Reading the interface between a minibinder and an ATP-binding cassette domain

The surface this binder covers, on an ATP-binding cassette domain-containing protein, consists of largely hydrophobic beta strands bordered by helices, a glycine-rich loop and an acidic turn.

The target sequence is: MIRVRSLTQVFGEEPEKAIELYRAGRSKQEIFEETGSTVALIDISFDVMRGETFVLMGLSGSGKSTLLRCINRIIEPTSGEAWIDGKDIVPMGEEELREVRRRKLGMIFQNFALLPHRTVLENVAFGLEIQGVPLEERHRKAGEMLQMVGLGGYEDSMPDELSGGMKQRVGLARALTSDPDILLMDEAFSARLKTHESISATEVPWCWSEPSRP

The starting minibinder, 68 residues long, is: REFNFGPGLYLVAASVGPYDPANPPREVRVLDADDRQHVVDVDEPNPRVRAPVRRAFALRRLFDRARQ

Predicted complex (target, then binder):
């Protein structure tokens, strides 16, 4: 289903030099100081098979969010391949990418990218609205999806009235409404929200307060 | 087993495909902070690995329900 091969992403003006220094064993800080570039991903390869659930773990800034953005072509990777259902998305033009994003991928980001001036229901129905689905039908489908994620009764709420966990569920409902073949979910929590507190194992538990069977 | 799971960012990817509700998957592949792959089940003794894995299965269950 997903096949990633030698995926490399470097931010900055001297990507080739930065990669050379990385392979020579230089640290991320040393590379940045010499080149003004930041190596986010180097030679990342993996598969996600049909029907599989695959988990990536790491620190914020480890490149995992960048990897997700490269797979969705929000970021054009420096080099490498990302295959979705036998098609490499890296060389795709905008029209073909739009179709892949519409039909193949559901994505949930930590910041959720909810439309702040739209209700929860309208946010969940947004993809169907763009497809031209009539109001009554798209609201019915979006409402069903909100029930599925445990947010029944919040249809008329605004995003700023929700907790982070609730916003994540709205993002999930929105991603599922288009019936995607692949769900990509960034469970990361912003490191900036944690700079005033010691890092501990208890800081992760609020990310799984999902009301589900243990 | 030794994991470098870090306290931070993780990504869950789930794809549609053959799913037998009588035999649901109990294992998931995990890529750790050192880009090493592991096979982990829901009863992994290390809670810092077990908790994200169980969350991934909870999210997978919602994904499967949404697709009926």
């Amino acid at each position: 289903m997903i096949r990633v091969r030698s995926l490399t992403q470097v931010f900055g003006e001297e990507p080739e030099k930065a990669i050379e220094l990385y392979r020579a064993g230089r640290s991320k800080q040393e590379i940045f100081e010499e080149t003004g570039s930041t190596v986010a991903l180097i030679d990342i390869s993996f598969d996600v098979m049909r029907g599989e659930t695959f988990v990536l773990m790491g620190l914020s800034g480890s490149g995992k969010s960048t990897l997700l953005r490269c797979i969705n072509r929000i970021i054009e990777p420096t080099s490498g391949e990302a295959w979705i259902d036998g098609k490499d998305i890296v060389p795709m033009g905008e029209e073909e990418l739009r179709e892949v994003r519409r039909r193949k991928l559901g994505m949930i980001f930590q910041n959720f990218a909810l439309l702040p001036h739209r209700t929860v229901l309208e946010n969940v129905a947004f993809g169907l609205e763009i497809q031209g689905v009539p109001l009554e039908e798209r609201h019915r489908k979006a409402g069903e999806m909100l029930q599925m994620v445990g947010l029944g009764g919040y249809e008329d709420s605004m995003p700023d009235e929700l907790s982070g966990g609730m916003k994540q569920r709205v993002g999930l409902a929105r991603a599922l409404t288009s019936d995607p073949d692949i769900l990509l979910m960034d469970e990361a929590f912003s490191a900036r929200l944690k700079t005033h507190e010691s890092i501990s194992a208890t800081e992760v538990p609020w990310c799984w307060s999902e009301p589900s069977r243990p | 087993r030794e994991f470098n799971f870090g306290p931070g960012l993780y990504l869950v990817a789930a794809s549609v495909g053959p799913y037998d509700p009588a035999n649901p998957p109990r294992e998931v592949r995990v890529l750790d902070a050192d880009d090493r792959q592991h096979v982990v089940d829901v009863d992994e003794p290390n809670p810092r690995v077990r908790a994200p894995v169980r969350r991934a299965f909870a999210l997978r269950r919602l994904f499967d329900r949404a697709r009926q």

Every structure and binding effect here is computed rather than measured. The binder's first strand pairs with the target strands around F54 and M185, its second strand runs along target residues T53 to M57, and its helix reaches toward target M145 and M148. Each step makes an edit to the binder and compares the result with the baseline, the best design so far.

How does A51R, replacing a helix alanine with no steady target contact, compare with the starting design? It probably underperforms that baseline. The variant cannot be placed on the target with confidence, so there are no contacts to explain the result. A long, charged side chain may simply be hard to accommodate here.

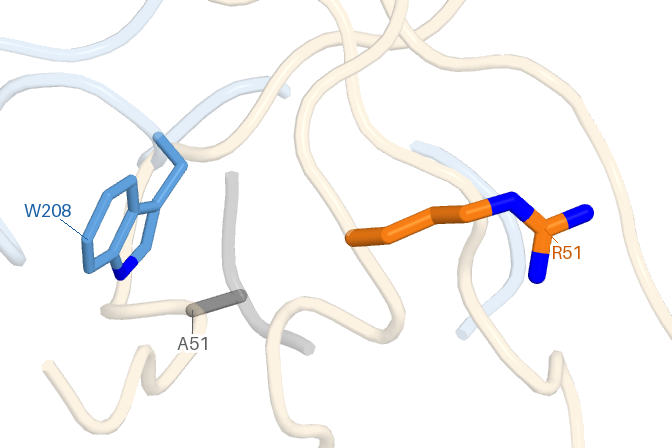
A51R laid onto the earlier pose near target W208, with the old side chain gray, the new one orange and target residues blue. Throughout, dashed lines are the polar contacts of just the one model drawn; the text counts only contacts that most of the models share.

What is the effect of A58H, at another helix alanine without a consistent partner on the target? The prediction is unfavourable: binding suffers. Again no reliable pose emerges. The histidine ring might crowd the space between helix and target, though that is only an inference.

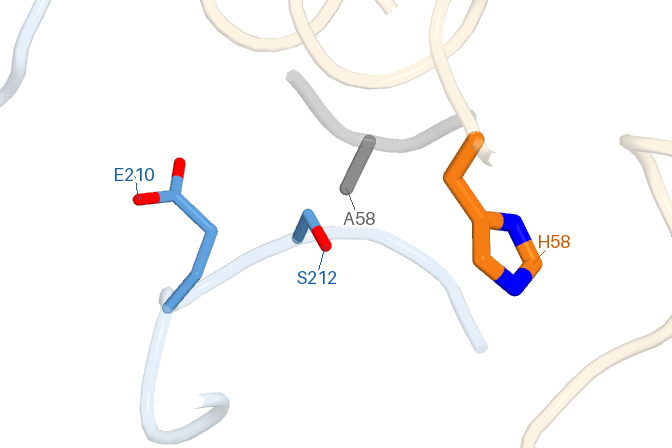
A58H laid onto the earlier pose, with target E210 and S212.

Binder P52, also in the helix, rests against target M57. How well does the binder recognise its target after P52I? Recognition is predicted to improve, and this becomes the baseline. Isoleucine keeps M57 and adds target V55, while binder A13 picks up target V48. The branched hydrocarbon probably covers this hydrophobic strand more fully, and removing proline may also suit the helix.

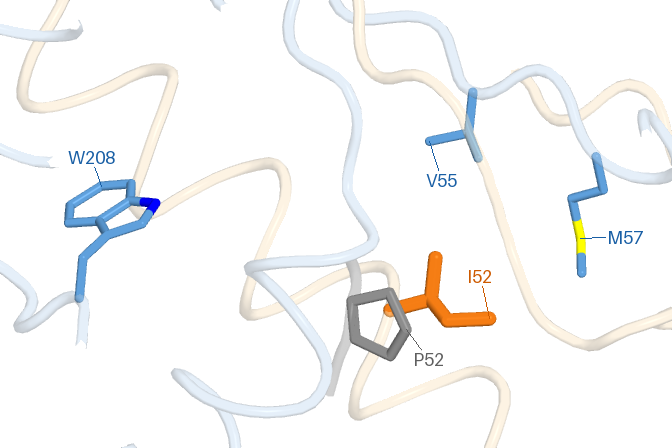
P52I with target V55, M57 and W208.

In the first strand, binder L11 makes a backbone hydrogen bond with target L56 and touches target L68 and M185. How does L11D compare? It probably underperforms the baseline by a wide margin. The pose shifts, and aspartate instead hydrogen-bonds to the target backbone from E187 to S190. A likely reason is that a carboxylate is costly to bury in leucine's nonpolar site, and the new polar contacts do not compensate.

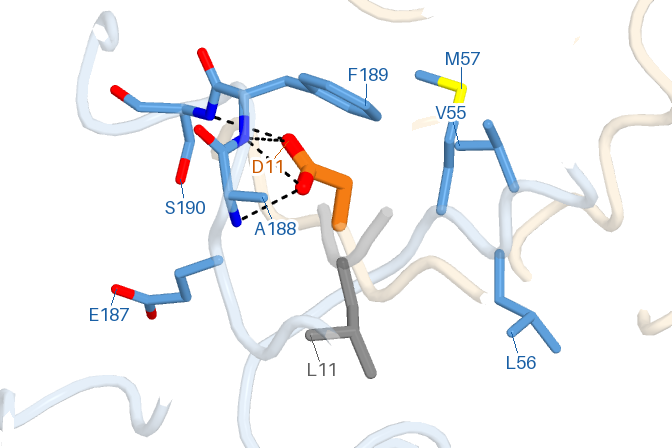
L11D with target V55 to M57 and E187 to S190, the old binder laid onto the new pose.

At the end of that strand, binder S15 pairs its backbone with target G51 and E52. What does S15W do to binding? The computed effect is strongly unfavourable. With no dependable pose to inspect, we can only suppose that the bulky indole does not fit where the strand meets this target turn.

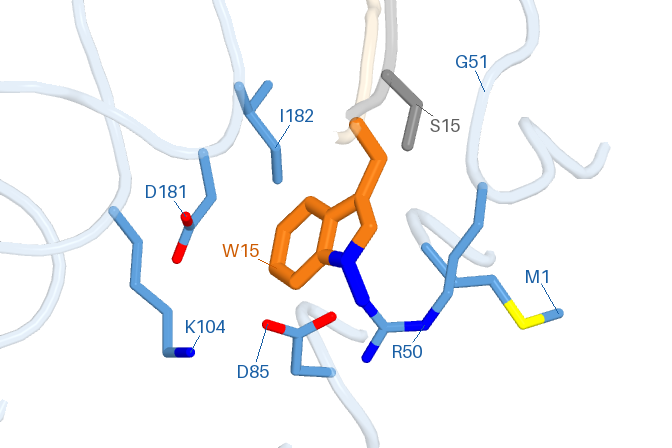
S15W with target residues including R50, G51, D181 and I182.

What happens to recognition with Y10D, where the binder's first-strand tyrosine lies against target V55, M57 and E187 and bonds to the E187 backbone? Recognition is expected to suffer. In a shifted pose, aspartate trades those contacts for a hydrogen bond to target Q110. Losing the aromatic surface probably hurts, as may bringing a negative charge near E187.

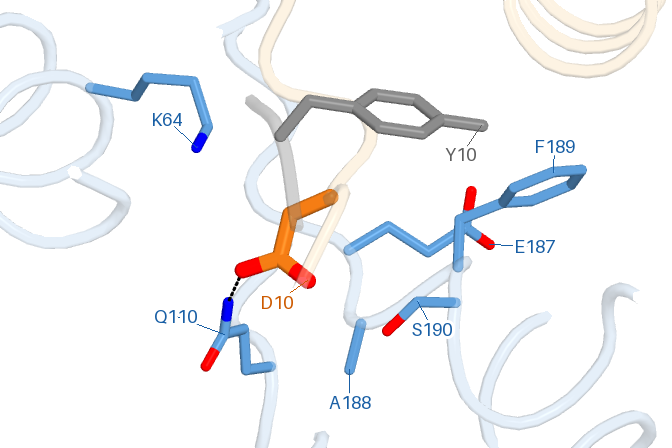
Y10D with target K64, Q110 and E187 to S190, the old binder laid onto the new pose.

On the binder's helix, F63 sits against target P180 and L183. How does F63I fare? It probably falls far below the baseline. Isoleucine retains only L183, the pose moves, and contacts as distant as that between binder L9 and target K64 disappear. Being hydrophobic seems insufficient here; the ring's reach and shape probably matter.

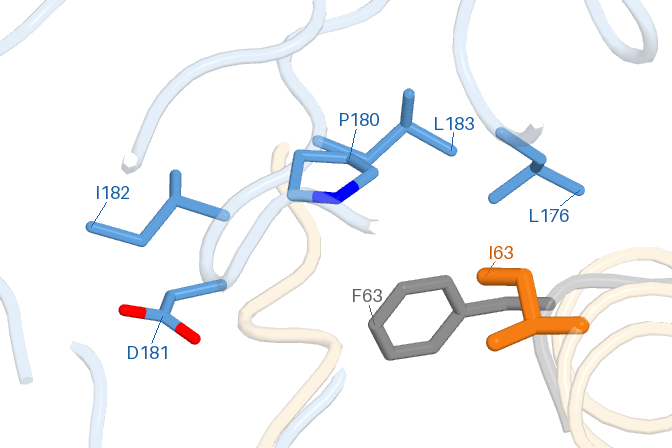
F63I with target L176 and P180 to L183.

How would you characterise A14F, at a first-strand alanine whose backbone pairs with target L183? It is unfavourable, with weaker predicted binding. Phenylalanine preserves the pairing and adds packing against target T53 and L183, while binder R55 loses target W208. The contacts do not clearly explain the decline, although the ring may crowd the binder's own helix.

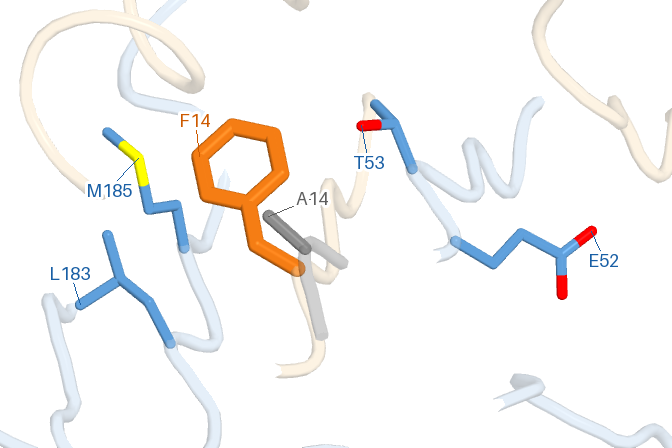
A14F with target E52, T53, L183 and M185.

Binder A33, in a loop, only grazes target M57 and G58. What does A33E mean for recognition? Modelled recognition looks essentially the same, so alanine stays. Glutamate pairs its backbone with target M57 and touches target G58 and S62, but binder Y10 loses M57 and binder P7 loses G58. The gains and losses may cancel.

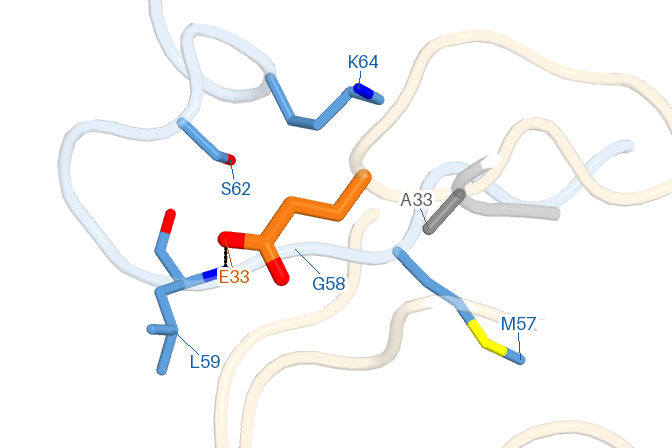
A33E with target M57, G58, L59, S62 and K64.

Midway along the first strand, binder V12 shares a backbone hydrogen bond with target M185. Where does V12P rank? It probably underperforms the baseline severely, and its placement on the target is uncertain. Proline lacks an amide hydrogen and restricts the backbone, so it likely disrupts the strand pairing.

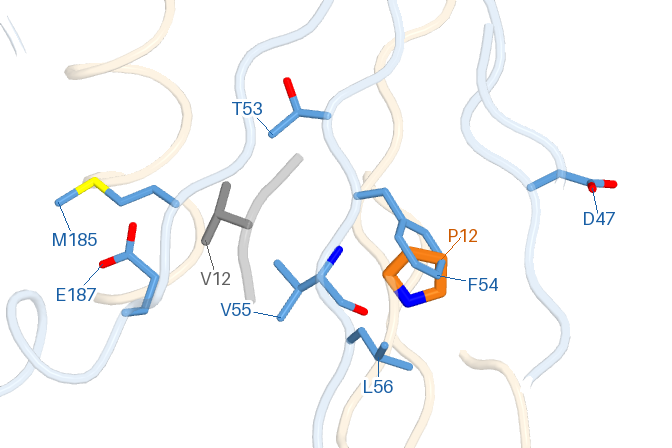
V12P laid onto the earlier pose, with target residues including T53 to L56, M185 and E187.

In the loop leading into that strand, binder L9 contacts target K64 and A188. What is the effect of L9G? It is strongly favourable: predicted binding improves greatly, and the edit joins P52I in the baseline. Glycine itself only brushes the target, but the backbone of binder G8 now hydrogen-bonds to K64, and binder L11 and A13 gain packing against target L56 and F54, respectively. Less bulk and more backbone freedom may let the neighbouring residues settle closer.

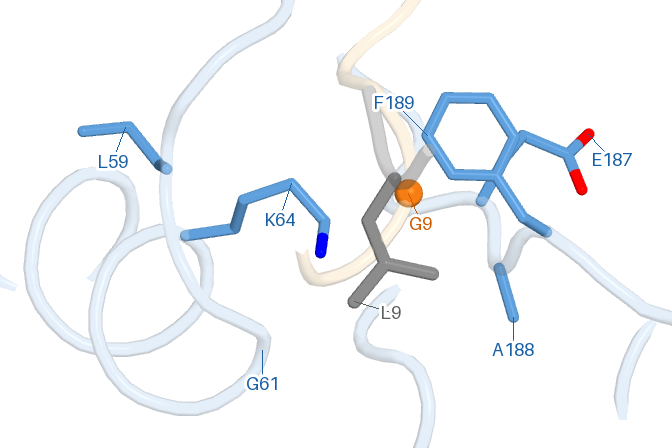
L9G with target L59, G61, K64 and E187 to F189.

Earlier in the same loop, binder F5 touches target M57 and F189 and bonds to the backbone of target G58. How does recognition respond to F5L? It is predicted to be about the same, and phenylalanine is kept. Leucine maintains the packing without the backbone bond, suggesting that this patch does not require an aromatic ring.

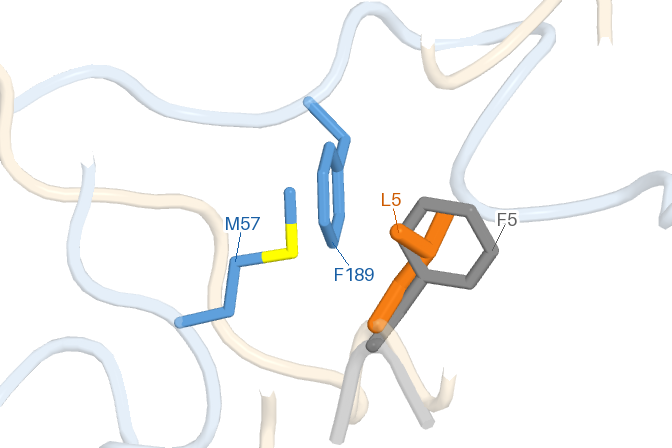
F5L with target M57 and F189.

How does D35R, at a third-strand aspartate with no lasting target contact, measure up? It probably matches the baseline, which remains unchanged. Arginine just skims target I44, and binder S15 loses some hydrogen bonding. The position seems too peripheral for a charge reversal to matter much.

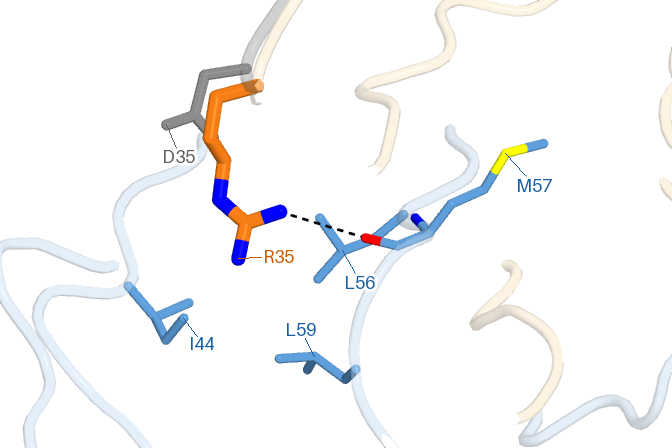
D35R with target I44, L56, M57 and L59.

Just beyond the first strand, binder V16 makes backbone bonds with target G51 and D181 and leans on D181. What does V16R do to binding? The computed effect is neutral, so valine stays. Arginine keeps those contacts, adding a salt bridge to target D179 and a hydrogen bond to the target P180 backbone. The cost of desolvating and ordering arginine, along with some lost bonds at binder S15, may offset the gain.

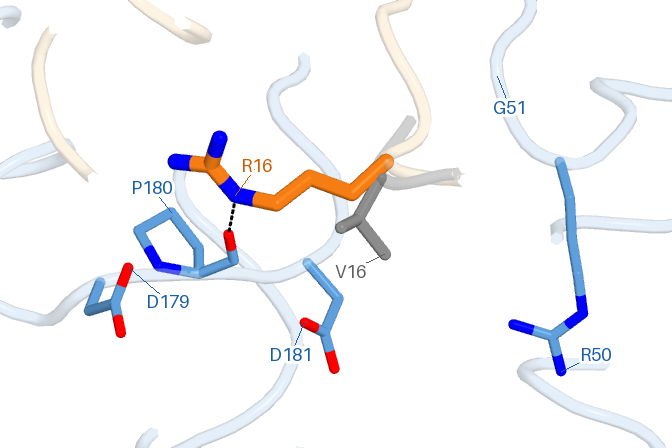
V16R with target R50, G51 and D179 to D181.

On the second strand, binder V28 nestles against target T53 and V55. How well is the target recognised after V28E? Recognition is predicted to suffer greatly. Glutamate touches the same residues, but binder G8 loses its bond to target K64 and binder A13 loses its packing against target F54. Pressing a charge onto a largely nonpolar surface probably unsettles the wider interface.

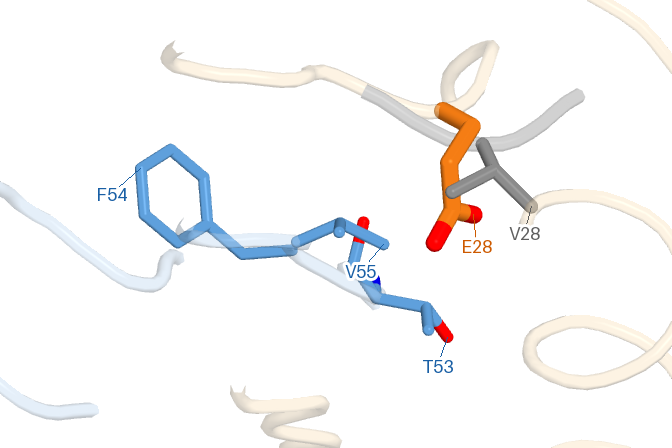
V28E with target T53, F54 and V55.

The best design of the series carries L9G+P52I. Its predicted binding is far better than that of the start, and its interface is modelled with confidence.

Its sequence is: REFNFGPGGYLVAASVGPYDPANPPREVRVLDADDRQHVVDVDEPNPRVRAIVRRAFALRRLFDRARQ

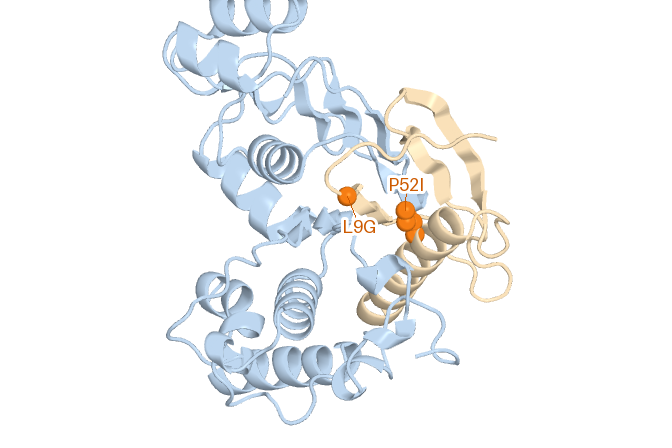
The whole final complex, with the target pale blue, the binder pale orange and the changed residues G9 and I52 as orange spheres.

So what does this target want from a binder? The predictions favour an unbroken strand at binder positions 10 to 15, paired with the target's backbone and preceded by glycine at position 9. They favour aromatic Y10, nonpolar L11 and strand-forming V12, with small side chains at 14 and 15. Around that strand, they prefer hydrophobic binder residues at 28 and 52 to cover target V55 and its neighbours, and phenylalanine at 63 against target P180 and L183.

Binder positions 5, 16, 33 and 35 tolerate the edits tried without a predicted gain, even where a salt bridge is added. The predictions argue against acidic residues at 10, 11 and 28, proline at 12, bulky rings at 14 and 15, and large polar replacements for the alanines at 51 and 58.